# Nanobody mutants against a suppressor of fused domain protein

The target is the suppressor of fused domain protein from Capnocytophaga canimorsus.

Target sequence: MTPSTENIAYAQFLAKAIGINPRVFPYYDNHKINFIDILSIDDPFNTEIAFYSTIGLSDFPNKIAMNDNSMLNIPVELLMFGYKKYDKIGNILANVSACVLLLSL

Starting nanobody binder, numbered sequentially along the chain: QVQLVESGGGLVRTGGSLRLSCAASGSISSNNRWKWYRQAPGLQREWIATINTDGNTVYASSVEGRFTGSRENEETVYLYLNNLEPEDTAVYYCEVLVFNIFEPYWGQGTQVTVSS

The two are predicted to dock like this:
Amino acid sequence: MTPSTENIAYAQFLAKAIGINPRVFPYYDNHKINFIDILSIDDPFNTEIAFYSTIGLSDFPNKIAMNDNSMLNIPVELLMFGYKKYDKIGNILANVSACVLLLSL
Amino acid sequence: QVQLVESGGGLVRTGGSLRLSCAASGSISSNNRWKWYRQAPGLQREWIATINTDGNTVYASSVEGRFTGSRENEETVYLYLNNLEPEDTAVYYCEVLVFNIFEPYWGQGTQVTVSS
Repeated sequence: MTPSTENIAYAQFLAKAIGINPRVFPYYDNHKINFIDILSIDDPFNTEIAFYSTIGLSDFPNKIAMNDNSMLNIPVELLMFGYKKYDKIGNILANVSACVLLLSL
Repeated sequence: QVQLVESGGGLVRTGGSLRLSCAASGSISSNNRWKWYRQAPGLQREWIATINTDGNTVYASSVEGRFTGSRENEETVYLYLNNLEPEDTAVYYCEVLVFNIFEPYWGQGTQVTVSS
């Protein structure tokens, strides 16, 4: 997954709004071909805590069933805060994203 | 302001090899992603390879097995072109996306010409 111009703008907005030291980590499928980007931004008041966000999950459909049996497409990015020493947060976001995107390859 | 400079292009016979390099003009964050592209006359620019921040490299099917991308350091990457064919003739470009500022930078390109 390669960031689009919109995904770059989203990442820049988050970094400006939330904090400092933005970094991007790719999380790969088993063949190391497909990946999703996870943005990490430090909390400026406690750098042991980081904000994590997917970048580019919203490029894919996320269809929600409506009461009238129609489908509504609601693209999303997933976000999470947590302590950086618990390094599973990126994996959690990537695994949940795989349920939406089939990223578990 | 960062500039990328590609080098290593030239004229080579079919079946030959070249090493292209791309270097940033100054220091950039190591959290970055490099891409190689090429553009033949009259055609759209074609993605060739991606070198991720962790060194993992992904290739377009048109070049997989023949081309190898590698990271020398934070500011320099290479593209090894092997078993070149006339259809590989193009201007080769590099791009880097630097994630601490989310800025893409492009080079001016280097010409590769493969003769029969």

Every structure and binding outcome described here is a computational prediction rather than a measurement.

## Mutant 1

Does the N31->F/R33->I mutant hold onto the target as well as the starting design?

Prediction: No, it holds on far less well, and no reliable binding pose emerges. In the starting binder's CDR1, N31 lies against target R23 and hydrogen-bonds to the V24 backbone, while R33 rests on target F35 and forms a salt bridge with D37. Hydrophobic side chains can supply neither polar link, though either change could be responsible.

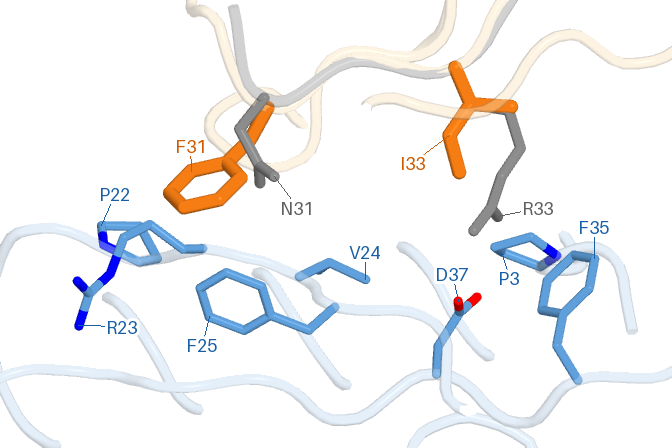
N31->F/R33->I overlaid on the starting pose near target R23, V24, F35 and D37, with old side chains gray, new ones orange and target residues blue. Only one of the repeated predictions is pictured each time, with dashes for its possible hydrogen bonds; the discussion ignores those that don't recur across predictions.

## Mutant 2

Explain what N52->L/D54->N does to binding.

Prediction: It severely impairs binding, leaving no dependable pose. In the running best, still the starting design, both CDR2 residues hydrogen-bond to target Y28, and N52 also touches target P26. Leucine cannot form that side-chain bond, a plausible cause, but the effect of D54->N is not separated out.

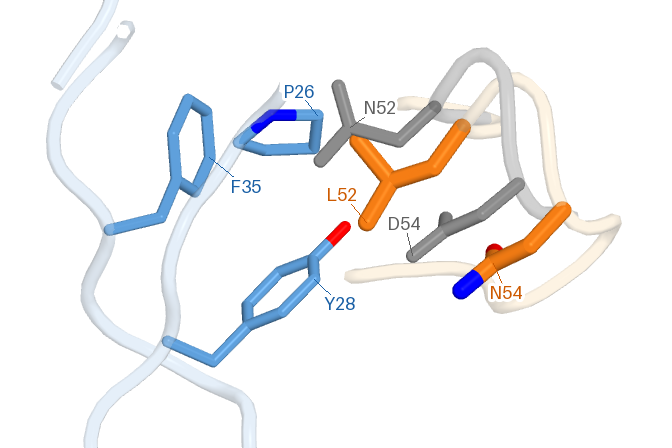
N52->L/D54->N overlaid on the starting pose beside target P26, Y28 and F35.

## Mutant 3

Does the F99->L/F102->Y mutant bind more tightly than the running best?

Prediction: No, binding is essentially unchanged, and neither CDR3 change is kept. Binder L99 meets target V24 as F99 did. Binder Y102 retains target A11, V24 and a backbone bond to Q12, trades P22 and L39 for P3, N7, I8 and I55, and hydrogen-bonds to D37. Binder N52 loses target P26, so gains and losses may cancel.

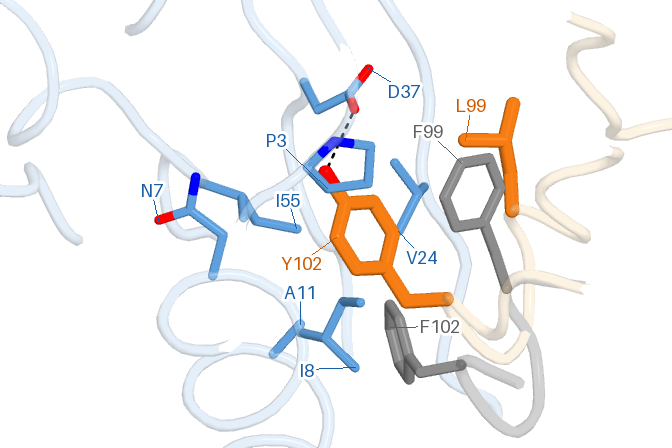
F99->L/F102->Y among target P3, I8, A11, V24 and D37.

## Mutant 4

Does the N56->S/L97->I mutant still grip the target as well as before?

Prediction: No, its grip is much weaker, and it cannot be placed with confidence. Binder N56 in CDR2 lies against target Y28 and bonds to the K32 backbone, while L97 in CDR3 touches target P3. Serine may be too short, or isoleucine's earlier branch may fit poorly.

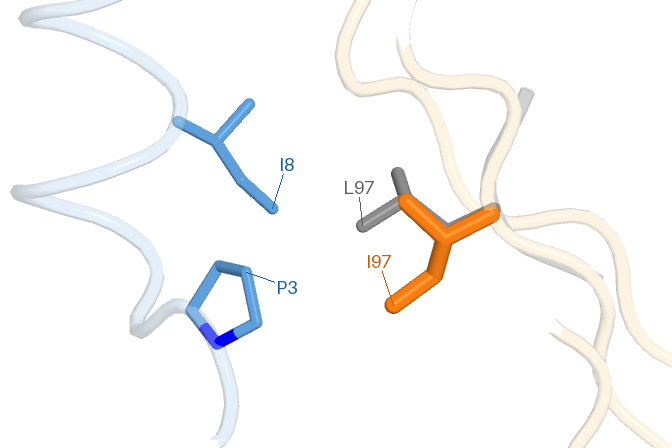
L97->I overlaid on the starting pose near target P3 and I8.

## Mutant 5

Explain the effect of R33->I/I101->S on binding.

Prediction: It greatly impairs binding, and the pose is uncertain. Binder I101 in CDR3 only grazes target Q12, whereas R33 pairs with target D37. Losing that salt bridge is the likelier cause, especially as mutant 1 shares the change.

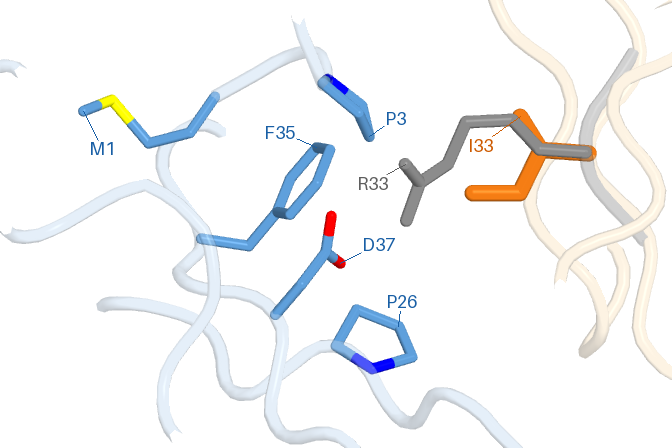
R33->I overlaid on the starting pose near target F35 and D37.

## Mutant 6

Is the N56->H mutant a tighter binder than the running best?

Prediction: No, binding is about the same, so the starting design stays. Like asparagine, histidine touches target Y28 and hydrogen-bonds to the K32 backbone. Its ring also leans on K32, with no evident benefit.

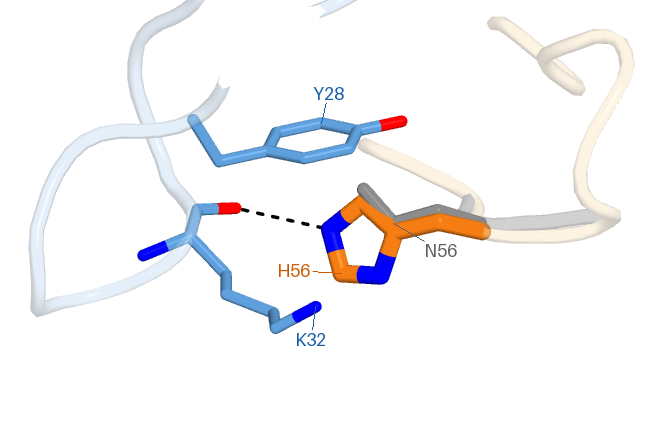
N56->H beside target Y28 and K32.

## Mutant 7

Does the N52->D/N56->H mutant hold onto the target as well as before?

Prediction: Yes, and even better, making it the new running best. Binder D52 keeps the contact with target P26 and the hydrogen bond to Y28, and now also packs against Y28. H56 behaves as in mutant 6. Binder T53, V58 and P104 gain target P26, Y28 and I8, respectively, while binder D54 releases Y28 and F102 leaves target P22.

Since N56->H alone is neutral, N52->D probably drives the gain, at least alongside histidine. A carboxylate may accept the tyrosine's hydrogen bond better than an amide does.

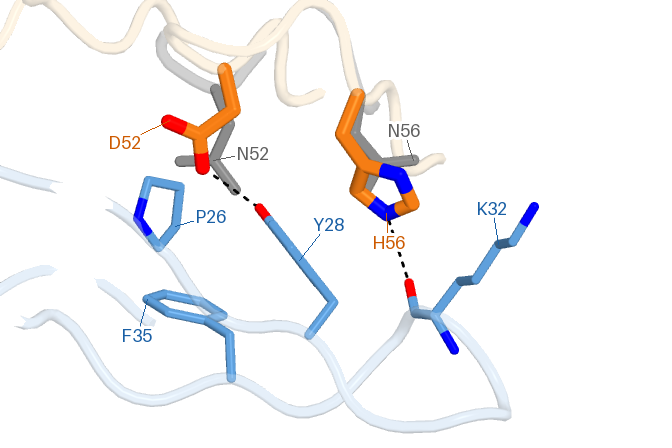
N52->D/N56->H with target P26, Y28, K32 and F35.

## Mutant 8

Explain what F102->K does to binding.

Prediction: It sharply impairs binding, with no trustworthy pose. In the running best, binder F102 nestles among target P3, I8, A11, V24 and I55. Lysine probably suits this hydrophobic pocket poorly because it replaces a broad ring with a flexible chain whose charge is costly to bury.

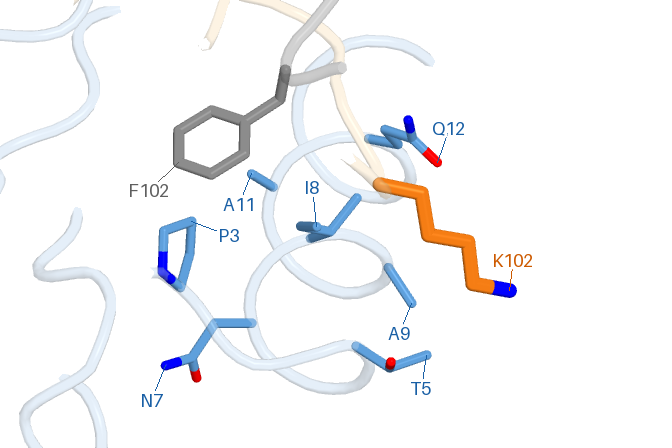
F102->K overlaid on the running best's pose near target P3, I8, A11 and Q12.

## Mutant 9

Does the H56->P mutant bind the target more tightly than the running best?

Prediction: No; binding is weaker. Proline still touches target Y28 and K32 but loses the hydrogen bond to the K32 backbone. Binder D52 stops packing on Y28 and T53 leaves target P26, despite a new salt bridge from binder D54 to target R23. Proline's rigid backbone may be reshaping CDR2.

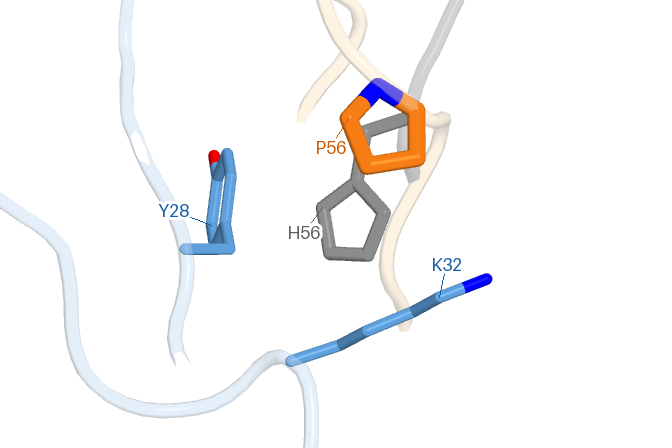
H56->P next to target Y28 and K32.

## Mutant 10

Does the R33->H/I101->N mutant keep as good a hold as the running best?

Prediction: No, its hold is far poorer, and no clear pose emerges. Histidine is shorter than arginine and mostly uncharged, so it is unlikely to preserve the salt bridge to target D37. Binder I101 now bonds to target Q12 through its backbone, which asparagine could also do, so suspicion falls mainly on position 33.

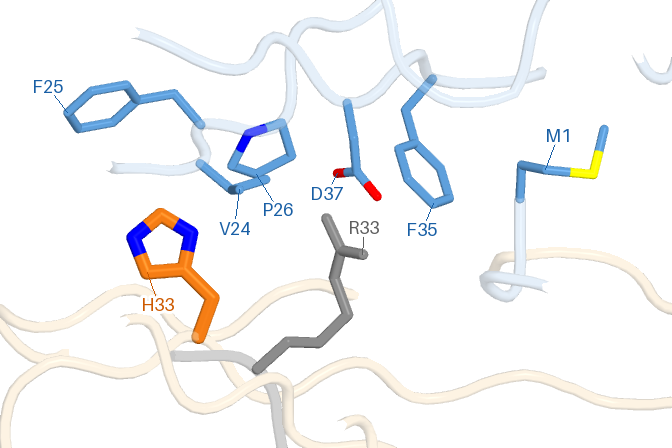
R33->H near target P26, F35 and D37.

## Mutant 11

Explain how F102->Y/E103->Q affects binding.

Prediction: It enhances binding, and both changes enter the running best. Binder Y102 keeps the hydrophobic pocket contacts, adds target N7 and hydrogen-bonds to D37, though its backbone bond to Q12 goes. Binder Q103 hydrogen-bonds to target Q12, where E103 had no stable contact. Tyrosine plausibly suits a greasy pocket with an acid at its edge, but neither change is tested alone.

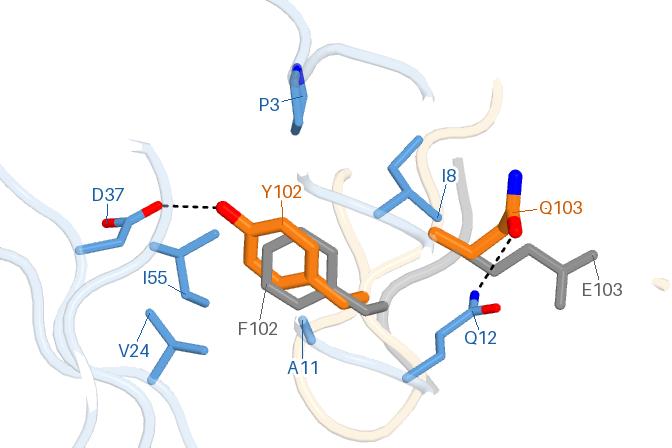
F102->Y/E103->Q with target I8, A11, Q12, V24 and D37.

## Mutant 12

Does the R33->N/H56->D mutant bind more tightly than the running best?

Prediction: No; binding is far weaker, with no convincing pose. Asparagine lacks arginine's reach and charge for target D37, while aspartate removes the ring lying against target Y28 and K32. Both losses may contribute.

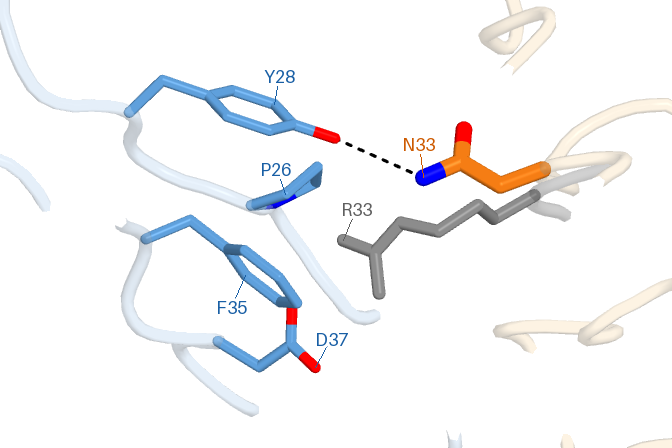
R33->N near target Y28, F35 and D37.

## Mutant 13

Does the D52->Y/I101->L mutant hold onto the target as well as before?

Prediction: No, it holds on much less well. Binder Y52 still touches target Y28 but gives up its hydrogen bond there and its contact with P26, instead touching N34 and bonding to its backbone. Binder N31 loses its bond to target V24, R33 leaves target F35, and T53 leaves target P26. Because L101 preserves the backbone bond to target Q12, the bulky tyrosine is the likelier disruption.

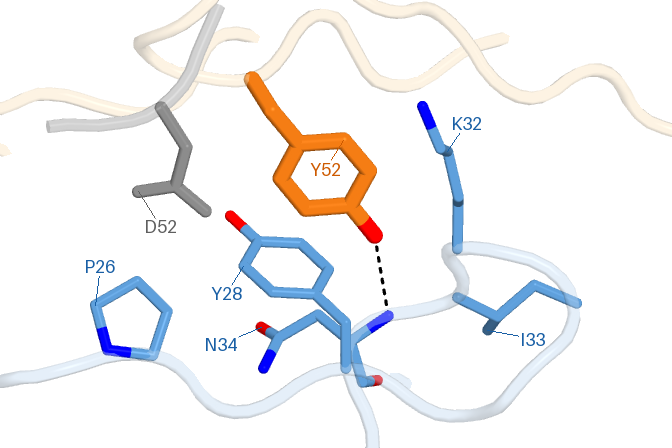
D52->Y among target P26, Y28, I33 and N34.

## Mutant 14

Explain what F99->L does to binding.

Prediction: It enhances binding and joins the running best. Leucine contacts target V24 just as phenylalanine did, and binder Y102 regains its backbone bond to target Q12. The smaller side chain may let CDR3 settle more comfortably. Mutant 3 contains L99 and Y102 without a gain, so the benefit seems to depend on the other changes now present.

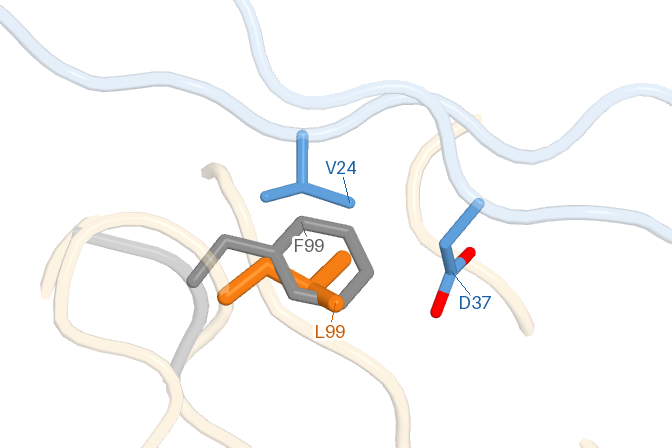
F99->L beside target V24 and D37.

## Mutant 15

Is the R33->G mutant a tighter binder than the running best?

Prediction: No; binding is far weaker, and the pose is unreliable. Glycine has no side chain to cover target F35 or pair with D37, and it may also loosen CDR1. This lone change shows that replacing binder R33 can be enough to cause the collapse, consistent with the earlier paired changes there.

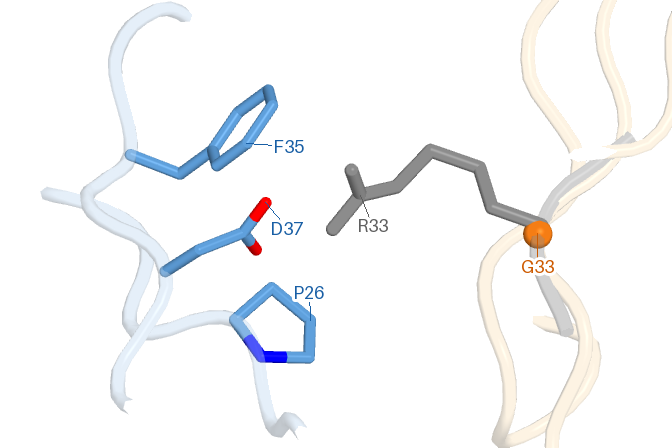
R33->G overlaid on the running best's pose near target P26, F35 and D37.

## Mutant 16

Does the N100->T mutant still hold the target as well as the running best?

Prediction: Yes, about as well, though the change is not adopted. Binder N100 in CDR3 only brushes target P22 and R23, and threonine brushes P22. Swapping small polar residues at this fringe seems to matter little.

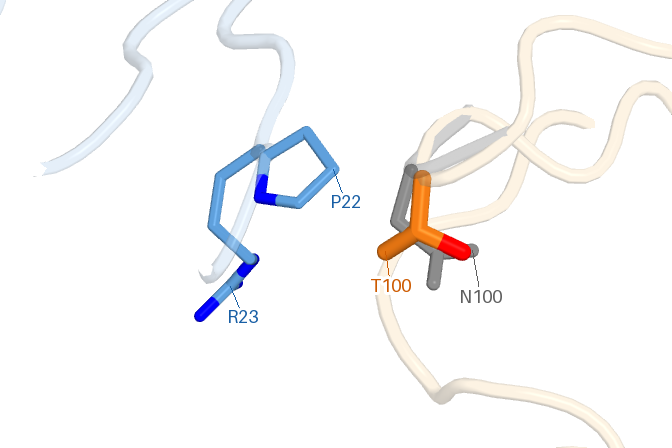
N100->T near target P22 and R23.

## Mutant 17

Explain the effect of N32->T/D54->G on binding.

Prediction: It leaves binding essentially unchanged, and the running best stays. Neither binder position 32 in CDR1 nor 54 in CDR2 has a lasting target contact before or after. D54 released target Y28 in mutant 7, which may explain why it is dispensable here.

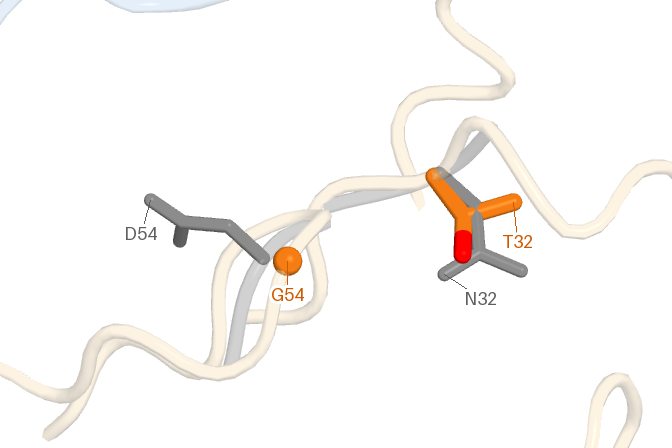
N32->T/D54->G, with no target residue close enough to draw.

## Mutant 18

Does the T50->V/T53->F mutant bind more tightly than the running best?

Prediction: No; binding is weaker, and neither CDR2 change is kept. Binder V50 skims target Y28 as threonine did. Binder F53 keeps target P26 and adds F25, but D52 stops packing against Y28. The large ring may push the loop out of place, although valine could also contribute.

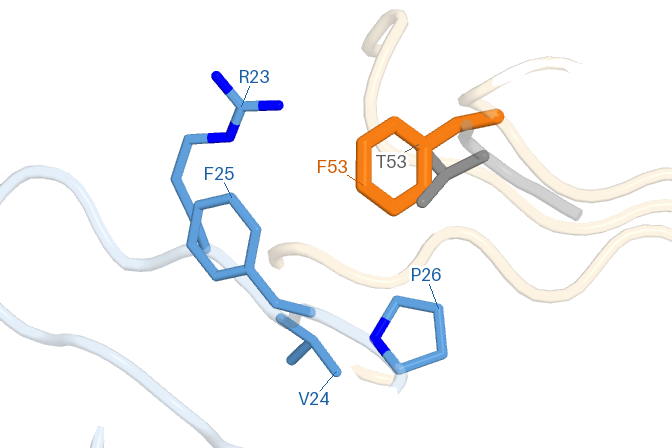
T53->F beside target R23, V24, F25 and P26.

## The final design

The best design overall is mutant 14, carrying N52->D/N56->H/F99->L/F102->Y/E103->Q. It is predicted to bind far better than the starting design, with moderate confidence in the modelled interface.

Final sequence: QVQLVESGGGLVRTGGSLRLSCAASGSISSNNRWKWYRQAPGLQREWIATIDTDGHTVYASSVEGRFTGSRENEETVYLYLNNLEPEDTAVYYCEVLVLNIYQPYWGQGTQVTVSS

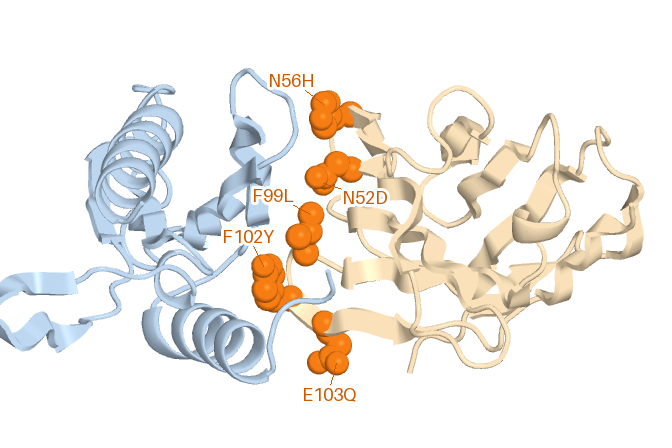
The final complex, with the target pale blue, the binder pale orange and side chains that differ from the start as orange spheres.

## What this target wants from a binder

The predictions favor arginine at binder position 33, lying on target F35 and pairing with D37, and an aromatic ring at 102 in the pocket of target P3, I8, A11, V24 and I55. Tyrosine there also reaches D37, and does well together with glutamine at 103 bonding to target Q12. In that setting, leucine is preferred to phenylalanine at 99, against target V24.

Around target P26 and Y28, they favor a compact hydrogen-bond acceptor at binder 52, best of all aspartate, with histidine at 56 and small threonine at 53. Binder N31 and L97 are worth keeping, although they are only changed in pairs. Positions 32, 54 and 100 appear tolerant in the later designs.

The predictions argue against replacing binder R33, or placing lysine at 102 or proline at 56. Less certainly, they also disfavor bulky side chains at 52 and 53.